# A minibinder for a Myxococcales helix-turn-helix regulator

The target is a helix-turn-helix transcriptional regulator from a Myxococcales bacterium, possibly one domain of the full protein.

Target sequence: MPTVEPEELRARVAQRIRELAKRKGLALTRLADEAEVSRAHLWTILNGESAASIDFLAKLAKVLAVDPDELVRRHRKPRSPS

Starting binder, 92 residues: GIEELERLVETDPQEFKRVLLRTVLAASRSDDPALLREAEALVRIFRRFVRRERRLAAAGLPTISSPDEVDDQHDFLGFVEDSLAKIRRRNQ

Modelled complex:
């Protein structure tokens, strides 16, 4: 059974946030403001220092106009394991 | 020291960003002017690095960071500069 370590999942979430914001042409600062989340908290998540809560992901997903599962799931060929 | 941090921003920009963010957050939780001065010193190092990377990228020259990383660094720089401005106002 495949498993994922918490650090790998945090990195995936951070990467997906960046990708989806870029696809919408939305600056990360504006993403935080529109989602009504702390810019500092967003950057701790983007830098891999904090885990995003379910509520945090829901707020981002709403602004990004995606289902929240888009923020946690793998969409491409598997990355090389670290 | 400062010389090690100047090396770090070039050898491991991701780790530099983590150190910078932690320092800014510590300054935000305190009114100690020494913490604010340390965060300001790190921001100056990072700003110089980001400006250099963006100049090189605009000229089509090799950069340490990938194009996506250069954009991310620019966004993060804006955030930390805004954070320091807020801390300065609060501490007055």
């Amino acid at each position: 059974m495949p498993t994922v370590e918490p650090e790998e999942l945090r990195a995936r979430v951070a990467q997906r946030i960046r990708e989806l914001a870029k696809r919408k042409g939305l600056a990360l600062t504006r993403l935080a403001d529109e989602a009504e989340v702390s810019r500092a908290h967003l950057w701790t998540i983007l830098n891999g220092e904090s885990a995003a809560s379910i509520d945090f992901l829901a707020k981002l997903a709403k602004v990004l106009a995606v289902d929240p599962d888009e923020l946690v799931r793998r969409h491409r060929k598997p990355r090389s394991p670290s | 020291g400062i010389e090690e941090l100047e090396r770090l921003v070039e050898t491991d920009p991701q780790e530099f960003k983590r150190v910078l963010l932690r320092t800014v957050l510590a300054a935000s939780r305190s009114d100690d002017p020494a913490l604010l001065r340390e965060a300001e010193a790190l921001v100056r190092i990072f700003r110089r690095f980001v400006r250099r990377e963006r100049r090189l990228a605009a000229a089509g020259l090799p950069t340490i960071s990938s194009p996506d990383e250069v954009d991310d660094q620019h966004d993060f720089l804006g955030f930390v500069e805004d954070s320091l401005a807020k801390i300065r106002r609060r501490n007055q």

The site comprises target Arg18, Lys22, Leu28, Thr29, Arg39, Ala40, Trp43, Thr44, Leu46 and Asn47 in helices, and Ala27 and Glu49 in loops. All structures here are predicted, and the binding outcomes are computed from them rather than measured. Each variant is made from, and compared with, the baseline, the best design so far.

## Binder helices 2, 3 and 4

Problem: By your best estimate, does p.Leu25Phe/p.Asp68Glu/p.Asp82Ser strengthen, weaken or preserve binding?

Solution: It greatly weakens it, by this estimate, and no reliable complex emerges. In the baseline, binder Leu25 grazes target Ala40 and Thr44, Asp68 forms a salt bridge with target Lys22, and Asp82 brushes target Arg39. Crowding, a shifted carboxylate or a lost charge could each be responsible. The starting design stays.

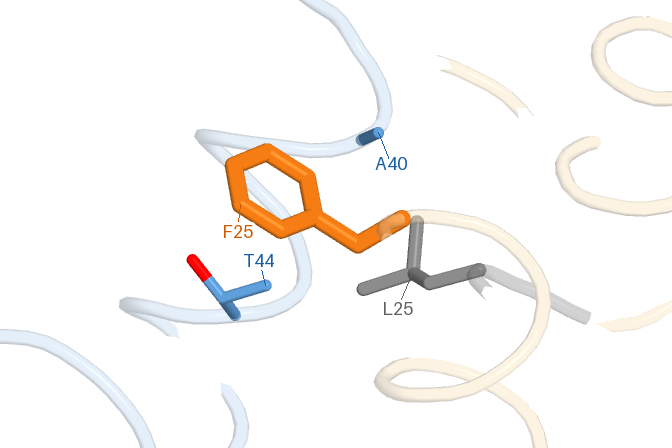
The p.Leu25Phe change near target Ala40 and Thr44, with the old side chain gray, the new one orange and target residues blue. Here and below, any dashes link polar atoms that lie close in one sampled model; the text counts only contacts that most of the models share.

Problem: Suppose p.Lys17Met is introduced. What happens to binding?

Solution: It is predicted to weaken, so the change is dropped. Methionine removes a positive charge from beside target Arg18, which ought to help. Yet it only skims target Trp43 and Asn47, and binder Asp72 stops packing against Trp43. In this setting, those shifts may outweigh the relieved repulsion.

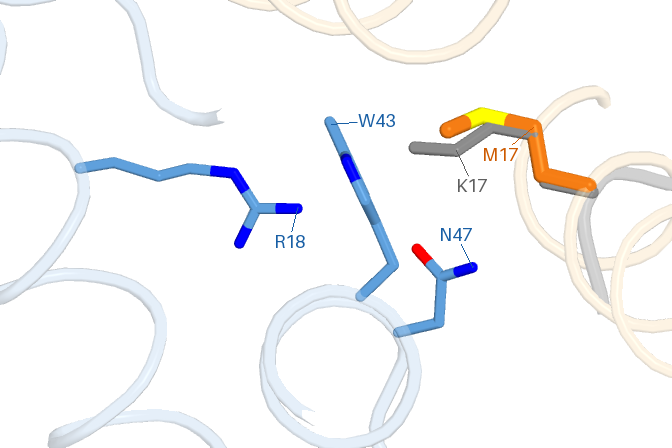
The p.Lys17Met change with target Arg18, Trp43 and Asn47.

Problem: Is p.Asp68Tyr/p.Asp75Trp a stronger binder than the baseline?

Solution: No, it is predicted to be far weaker, with no dependable placement on the target. Binder Asp68 pairs with target Lys22 and Asp75 lies against target Trp43. Two large neutral rings plausibly cost both charge pairing and fit, though their effects cannot be separated. Neither is kept.

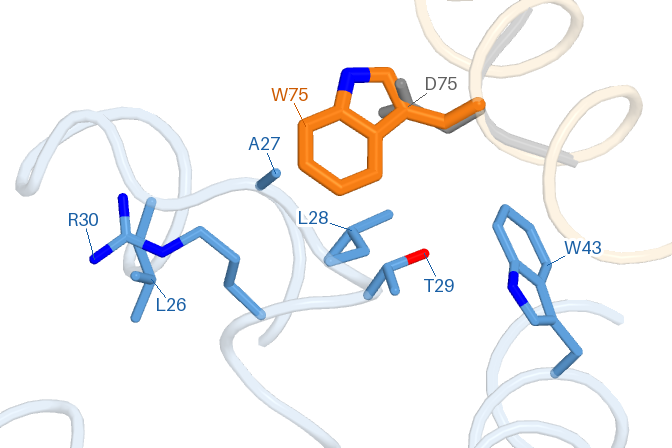
The p.Asp75Trp change, laid onto the baseline pose, near target Leu28, Thr29 and Trp43.

Problem: Identify the impact of p.Arg44Glu/p.Val70Ile on binding strength.

Solution: Predicted strength increases, and this variant becomes the baseline. Neither position, in helices 3 and 4 respectively, steadily touches the target before or after. Elsewhere, binder Gln14 gains a hydrogen bond to the backbone of target Asn47, Lys17 also bonds to Asn47, and Lys86 approaches the like-charged target Arg39. The benefit seems indirect and cannot be assigned to either change.

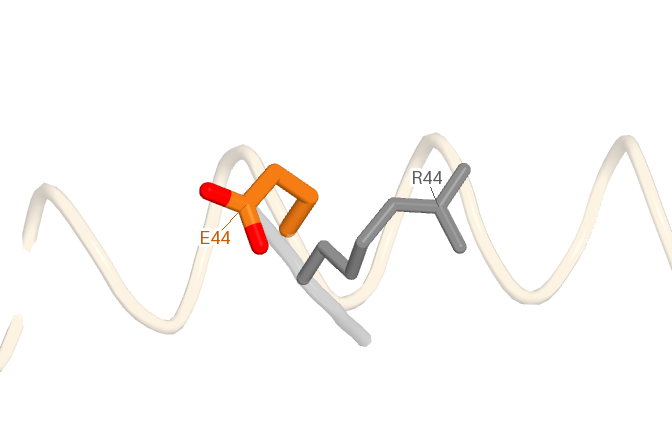
The p.Arg44Glu change, with no target residue close enough to draw.

## Around target Trp43 and Asn47

Problem: Would you estimate that p.Phe76Leu strengthens, weakens or preserves binding?

Solution: It weakens it sharply, by this estimate, and is discarded. Binder Phe76 rests against target Trp43. With leucine, the binder adopts another pose, where position 76 only grazes target Val72. The broad aromatic ring probably helps hold helix 4 on the tryptophan.

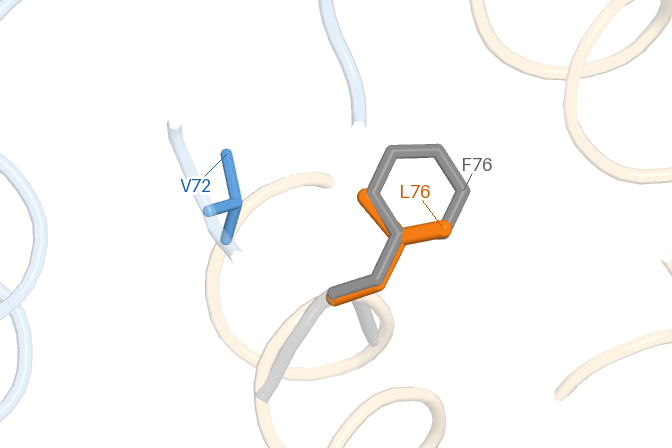
The p.Phe76Leu change near target Val72, with the old binder laid onto the new pose.

Problem: What happens to binding if p.Lys17Glu/p.Phe79Leu is introduced?

Solution: It is expected to weaken greatly, and the pose becomes uncertain. Binder Lys17 bonds to and packs against target Asn47, while Phe79 covers target Arg39, Ala40 and Trp43. Glutamate might suit nearby target Arg18, but it cannot donate lysine's hydrogen bond, and leucine offers less surface than phenylalanine. Either could matter, and both are dropped.

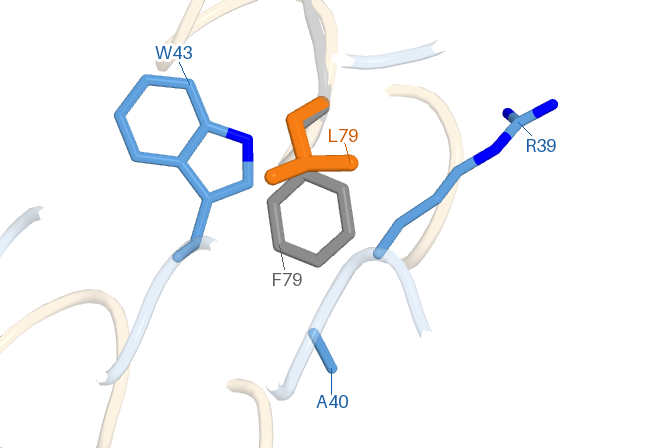
The p.Phe79Leu change, laid onto the baseline pose, with target Arg39, Ala40 and Trp43.

Problem: Does p.Phe79Tyr bind more strongly than the baseline?

Solution: No, it is predicted to bind far more weakly, without a credible pose. Tyrosine adds just one hydroxyl to the ring lying on target Arg39, Ala40 and Trp43. This suggests a snug spot with no room or partner for a polar tip. Phe79 stays.

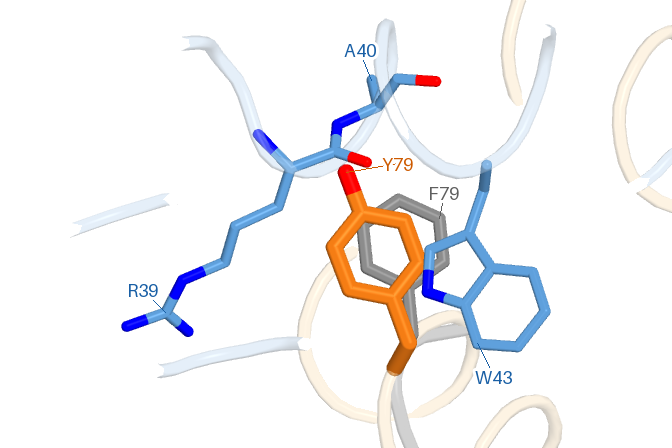
The p.Phe79Tyr change, laid onto the baseline pose, with target Arg39, Ala40 and Trp43.

Problem: Identify how p.Gln14Asn affects binding strength.

Solution: Computed strength falls steeply, and no trustworthy complex forms. Binder Gln14 bonds to the backbone of target Asn47, which asparagine, one carbon shorter, may not reach. That alone hardly explains so large a loss, since the starting design docks without this bond. Gln14 is retained.

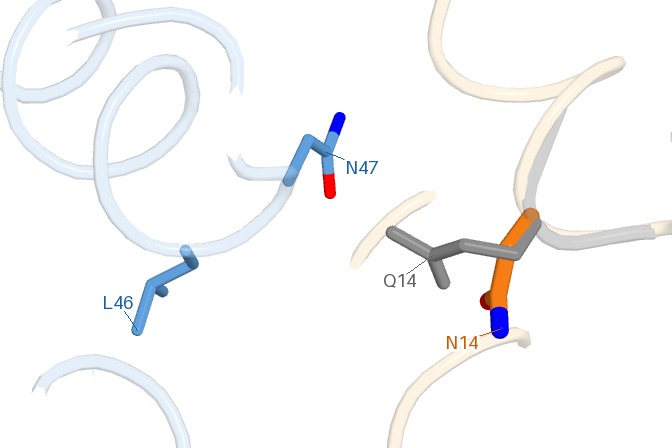
The p.Gln14Asn change, laid onto the baseline pose, near target Leu46 and Asn47.

## Binder positions 72 and 18

Problem: What is your best estimate for p.Asp72Glu: stronger, weaker or preserved binding?

Solution: Stronger, by this estimate, making it the new baseline. Glutamate keeps aspartate's salt bridge to target Arg18 and its packing against Arg18 and Trp43, and also reaches target Leu28. Binder Asp75 gains hydrogen bonds to the side chain and backbone of target Thr29, and Asp68 now packs against target Lys22. The Gln14 and Lys17 bonds to target Asn47 disappear, as does the repulsion between binder Lys86 and target Arg39. The longer acid appears to seat helix 4 better.

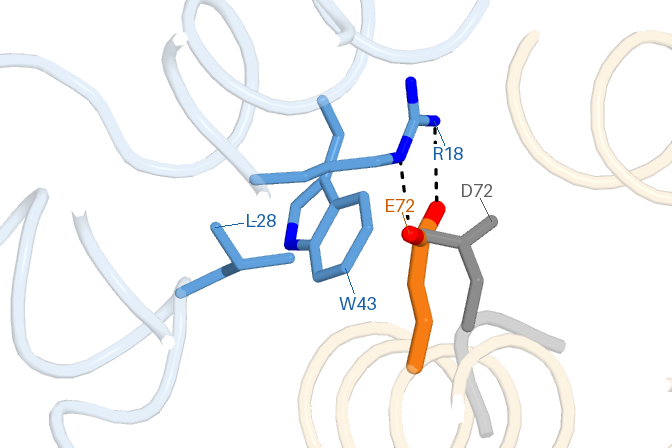
The p.Asp72Glu change with target Arg18, Leu28 and Trp43.

Problem: Suppose the binder receives p.Arg18His/p.Glu72Asp. How does binding respond?

Solution: It is predicted to weaken severely, leaving no reliable pose, so the baseline stands. Binder Arg18 bonds to the backbone of target Asn47 and lies against target Glu49, while Asp72 undoes the previous gain. Only His18 separates this variant from the previous baseline, which does dock, so the short, rigid ring probably fits poorly.

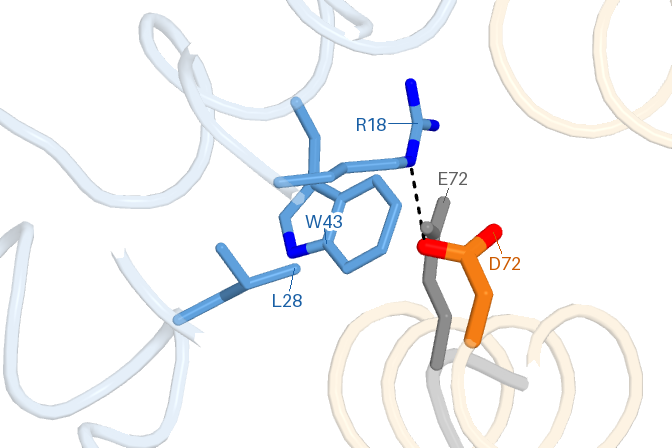
The p.Glu72Asp change with target Arg18, Leu28 and Trp43.

Problem: Is p.Arg18Leu a stronger binder than the baseline?

Solution: No, it is predicted to be about equivalent, and arginine is kept. Leucine loses the hydrogen bond to target Asn47 but still packs against target Glu49. Here, aliphatic packing seems to matter more than the charge or the bond.

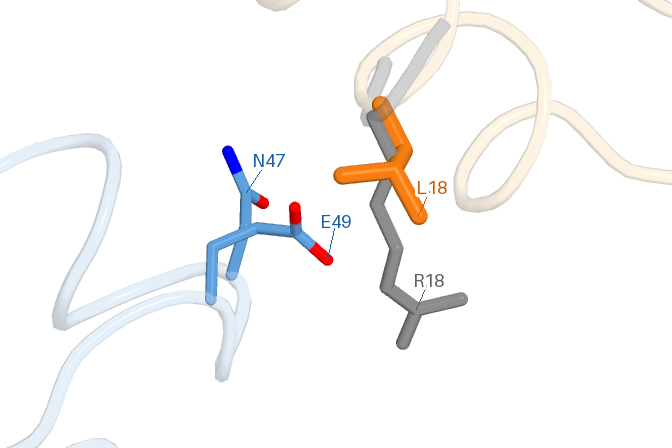
The p.Arg18Leu change with target Asn47 and Glu49.

Problem: Identify the effect of p.Glu72Tyr on binding strength.

Solution: Modelled strength drops greatly, with no convincing docking. Tyrosine cannot form the salt bridge to target Arg18, and its ring may crowd target Leu28 and Trp43. Glu72 remains.

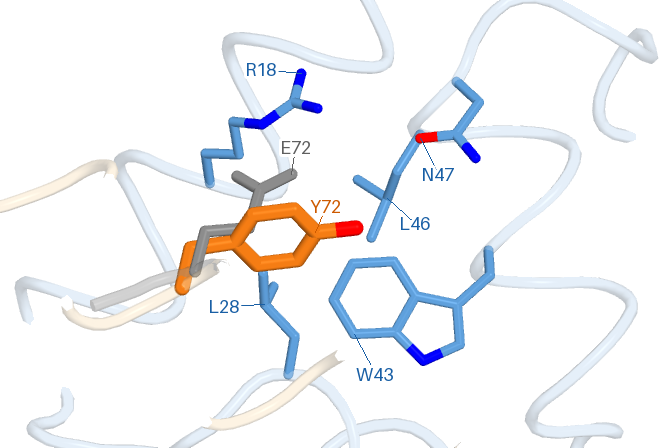
The p.Glu72Tyr change, laid onto the baseline pose, near target Arg18, Leu28 and Trp43.

Problem: By your estimate, does p.Arg18Tyr strengthen, weaken or preserve binding?

Solution: It weakens it drastically, by this estimate, and the pose is unresolved. Since leucine is tolerated, losing the bond to target Asn47 is an unlikely explanation. As with histidine, a rigid ring may sit badly beside target Asn47 and Glu49. The change is dropped.

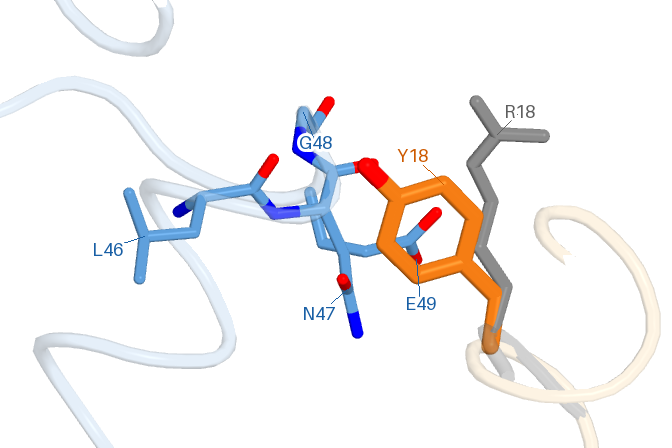
The p.Arg18Tyr change, laid onto the baseline pose, near target Asn47, Gly48 and Glu49.

Problem: Suppose p.Arg18Asn/p.Leu25Ser/p.Asp75Tyr is introduced. What becomes of binding?

Solution: It is expected to weaken greatly, with no dependable complex. The two helix 2 changes shorten side chains facing target Glu49, Ala40 and Thr44. Tyrosine replaces binder Asp75, which packs against target Trp43 and bonds to Thr29 and the backbone of Leu28 and Thr29. Backbone amides suit a compact carboxylate, but no single change can be blamed. None is kept.

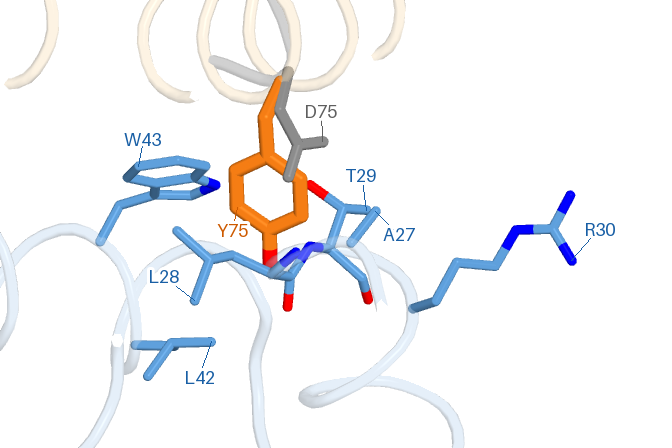
The p.Asp75Tyr change, laid onto the baseline pose, near target Leu28, Thr29 and Trp43.

## The margins of the interface

Problem: Does p.Ser83Thr bind more strongly than the baseline?

Solution: Yes, it is predicted to, and it becomes the baseline. Neither serine nor threonine at this helix 4 position steadily touches the target, so the contacts do not explain the gain.

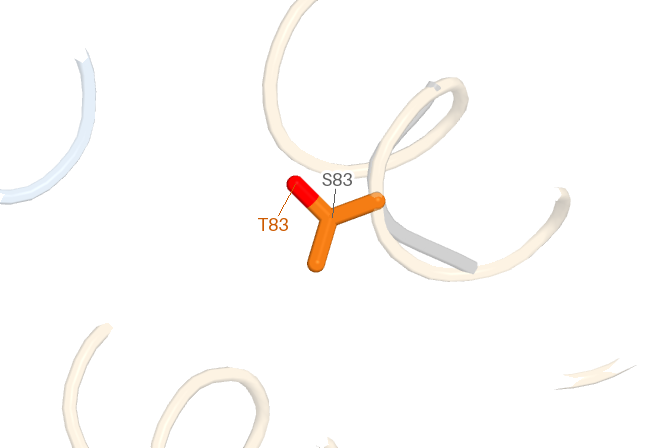
The p.Ser83Thr change, with no target residue close enough to draw.

Problem: Identify the impact of p.Gln14Arg/p.Lys17Met/p.Ser66Thr on binding strength.

Solution: Predicted strength increases, and all three changes are kept. Binder Gln14 has no steady contact in the baseline, whereas Arg14 bonds to target Asn47, although it also nears the like-charged target Arg18. Met17 removes lysine's repulsion with that arginine and brushes Asn47, against which binder Arg18 now packs. Loop position 66 makes no steady contact either way. Met17 alone is unfavorable in the starting design, so it may either depend on context or be carried by its companions.

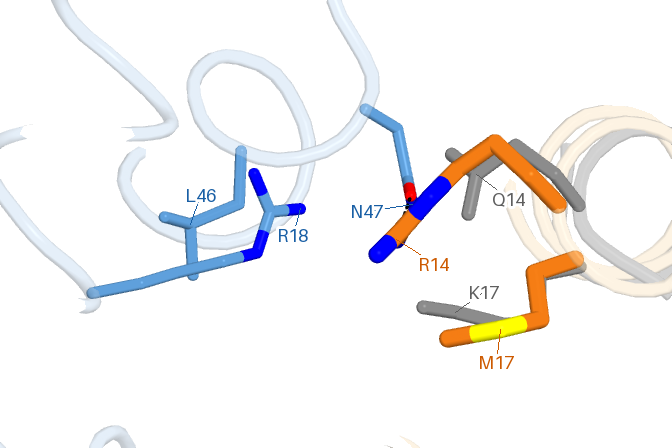
The p.Gln14Arg and p.Lys17Met changes with target Arg18, Leu46 and Asn47.

## What this target wants

The best design overall carries p.Gln14Arg/p.Lys17Met/p.Arg44Glu/p.Ser66Thr/p.Val70Ile/p.Asp72Glu/p.Ser83Thr. It is predicted to bind far better than the start, with a confidently modelled interface.

Final sequence: GIEELERLVETDPREFMRVLLRTVLAASRSDDPALLREAEALVEIFRRFVRRERRLAAAGLPTISTPDEIDEQHDFLGFVEDTLAKIRRRNQ

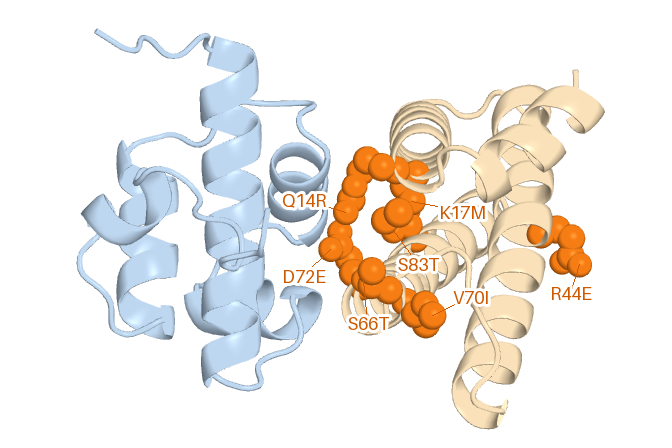
The final complex, with the target pale blue, the binder pale orange and side chains that differ from the start as orange spheres.

The predictions favor a nonpolar center around target Trp43, made of binder Leu21, Phe76 and Phe79. Around it, acids on helix 4 meet complementary target groups: Asp68 with Lys22, Glu72 with Arg18, Asp75 with Thr29 and nearby backbone, and Asp82 with Arg39. At 72, glutamate is preferred to aspartate.

On helix 2, binder Arg22 pairs with target Glu49, though neither it nor Leu21 is varied here. Position 18 accepts arginine or leucine, and a long hydrogen-bond donor at 14 can reach target Asn47.

The predictions disfavor leucine at 76, tyrosine at 79 or 72, rings at 18 and asparagine at 14. Aromatics at 68 and 75 also look risky, though they appear only alongside other changes.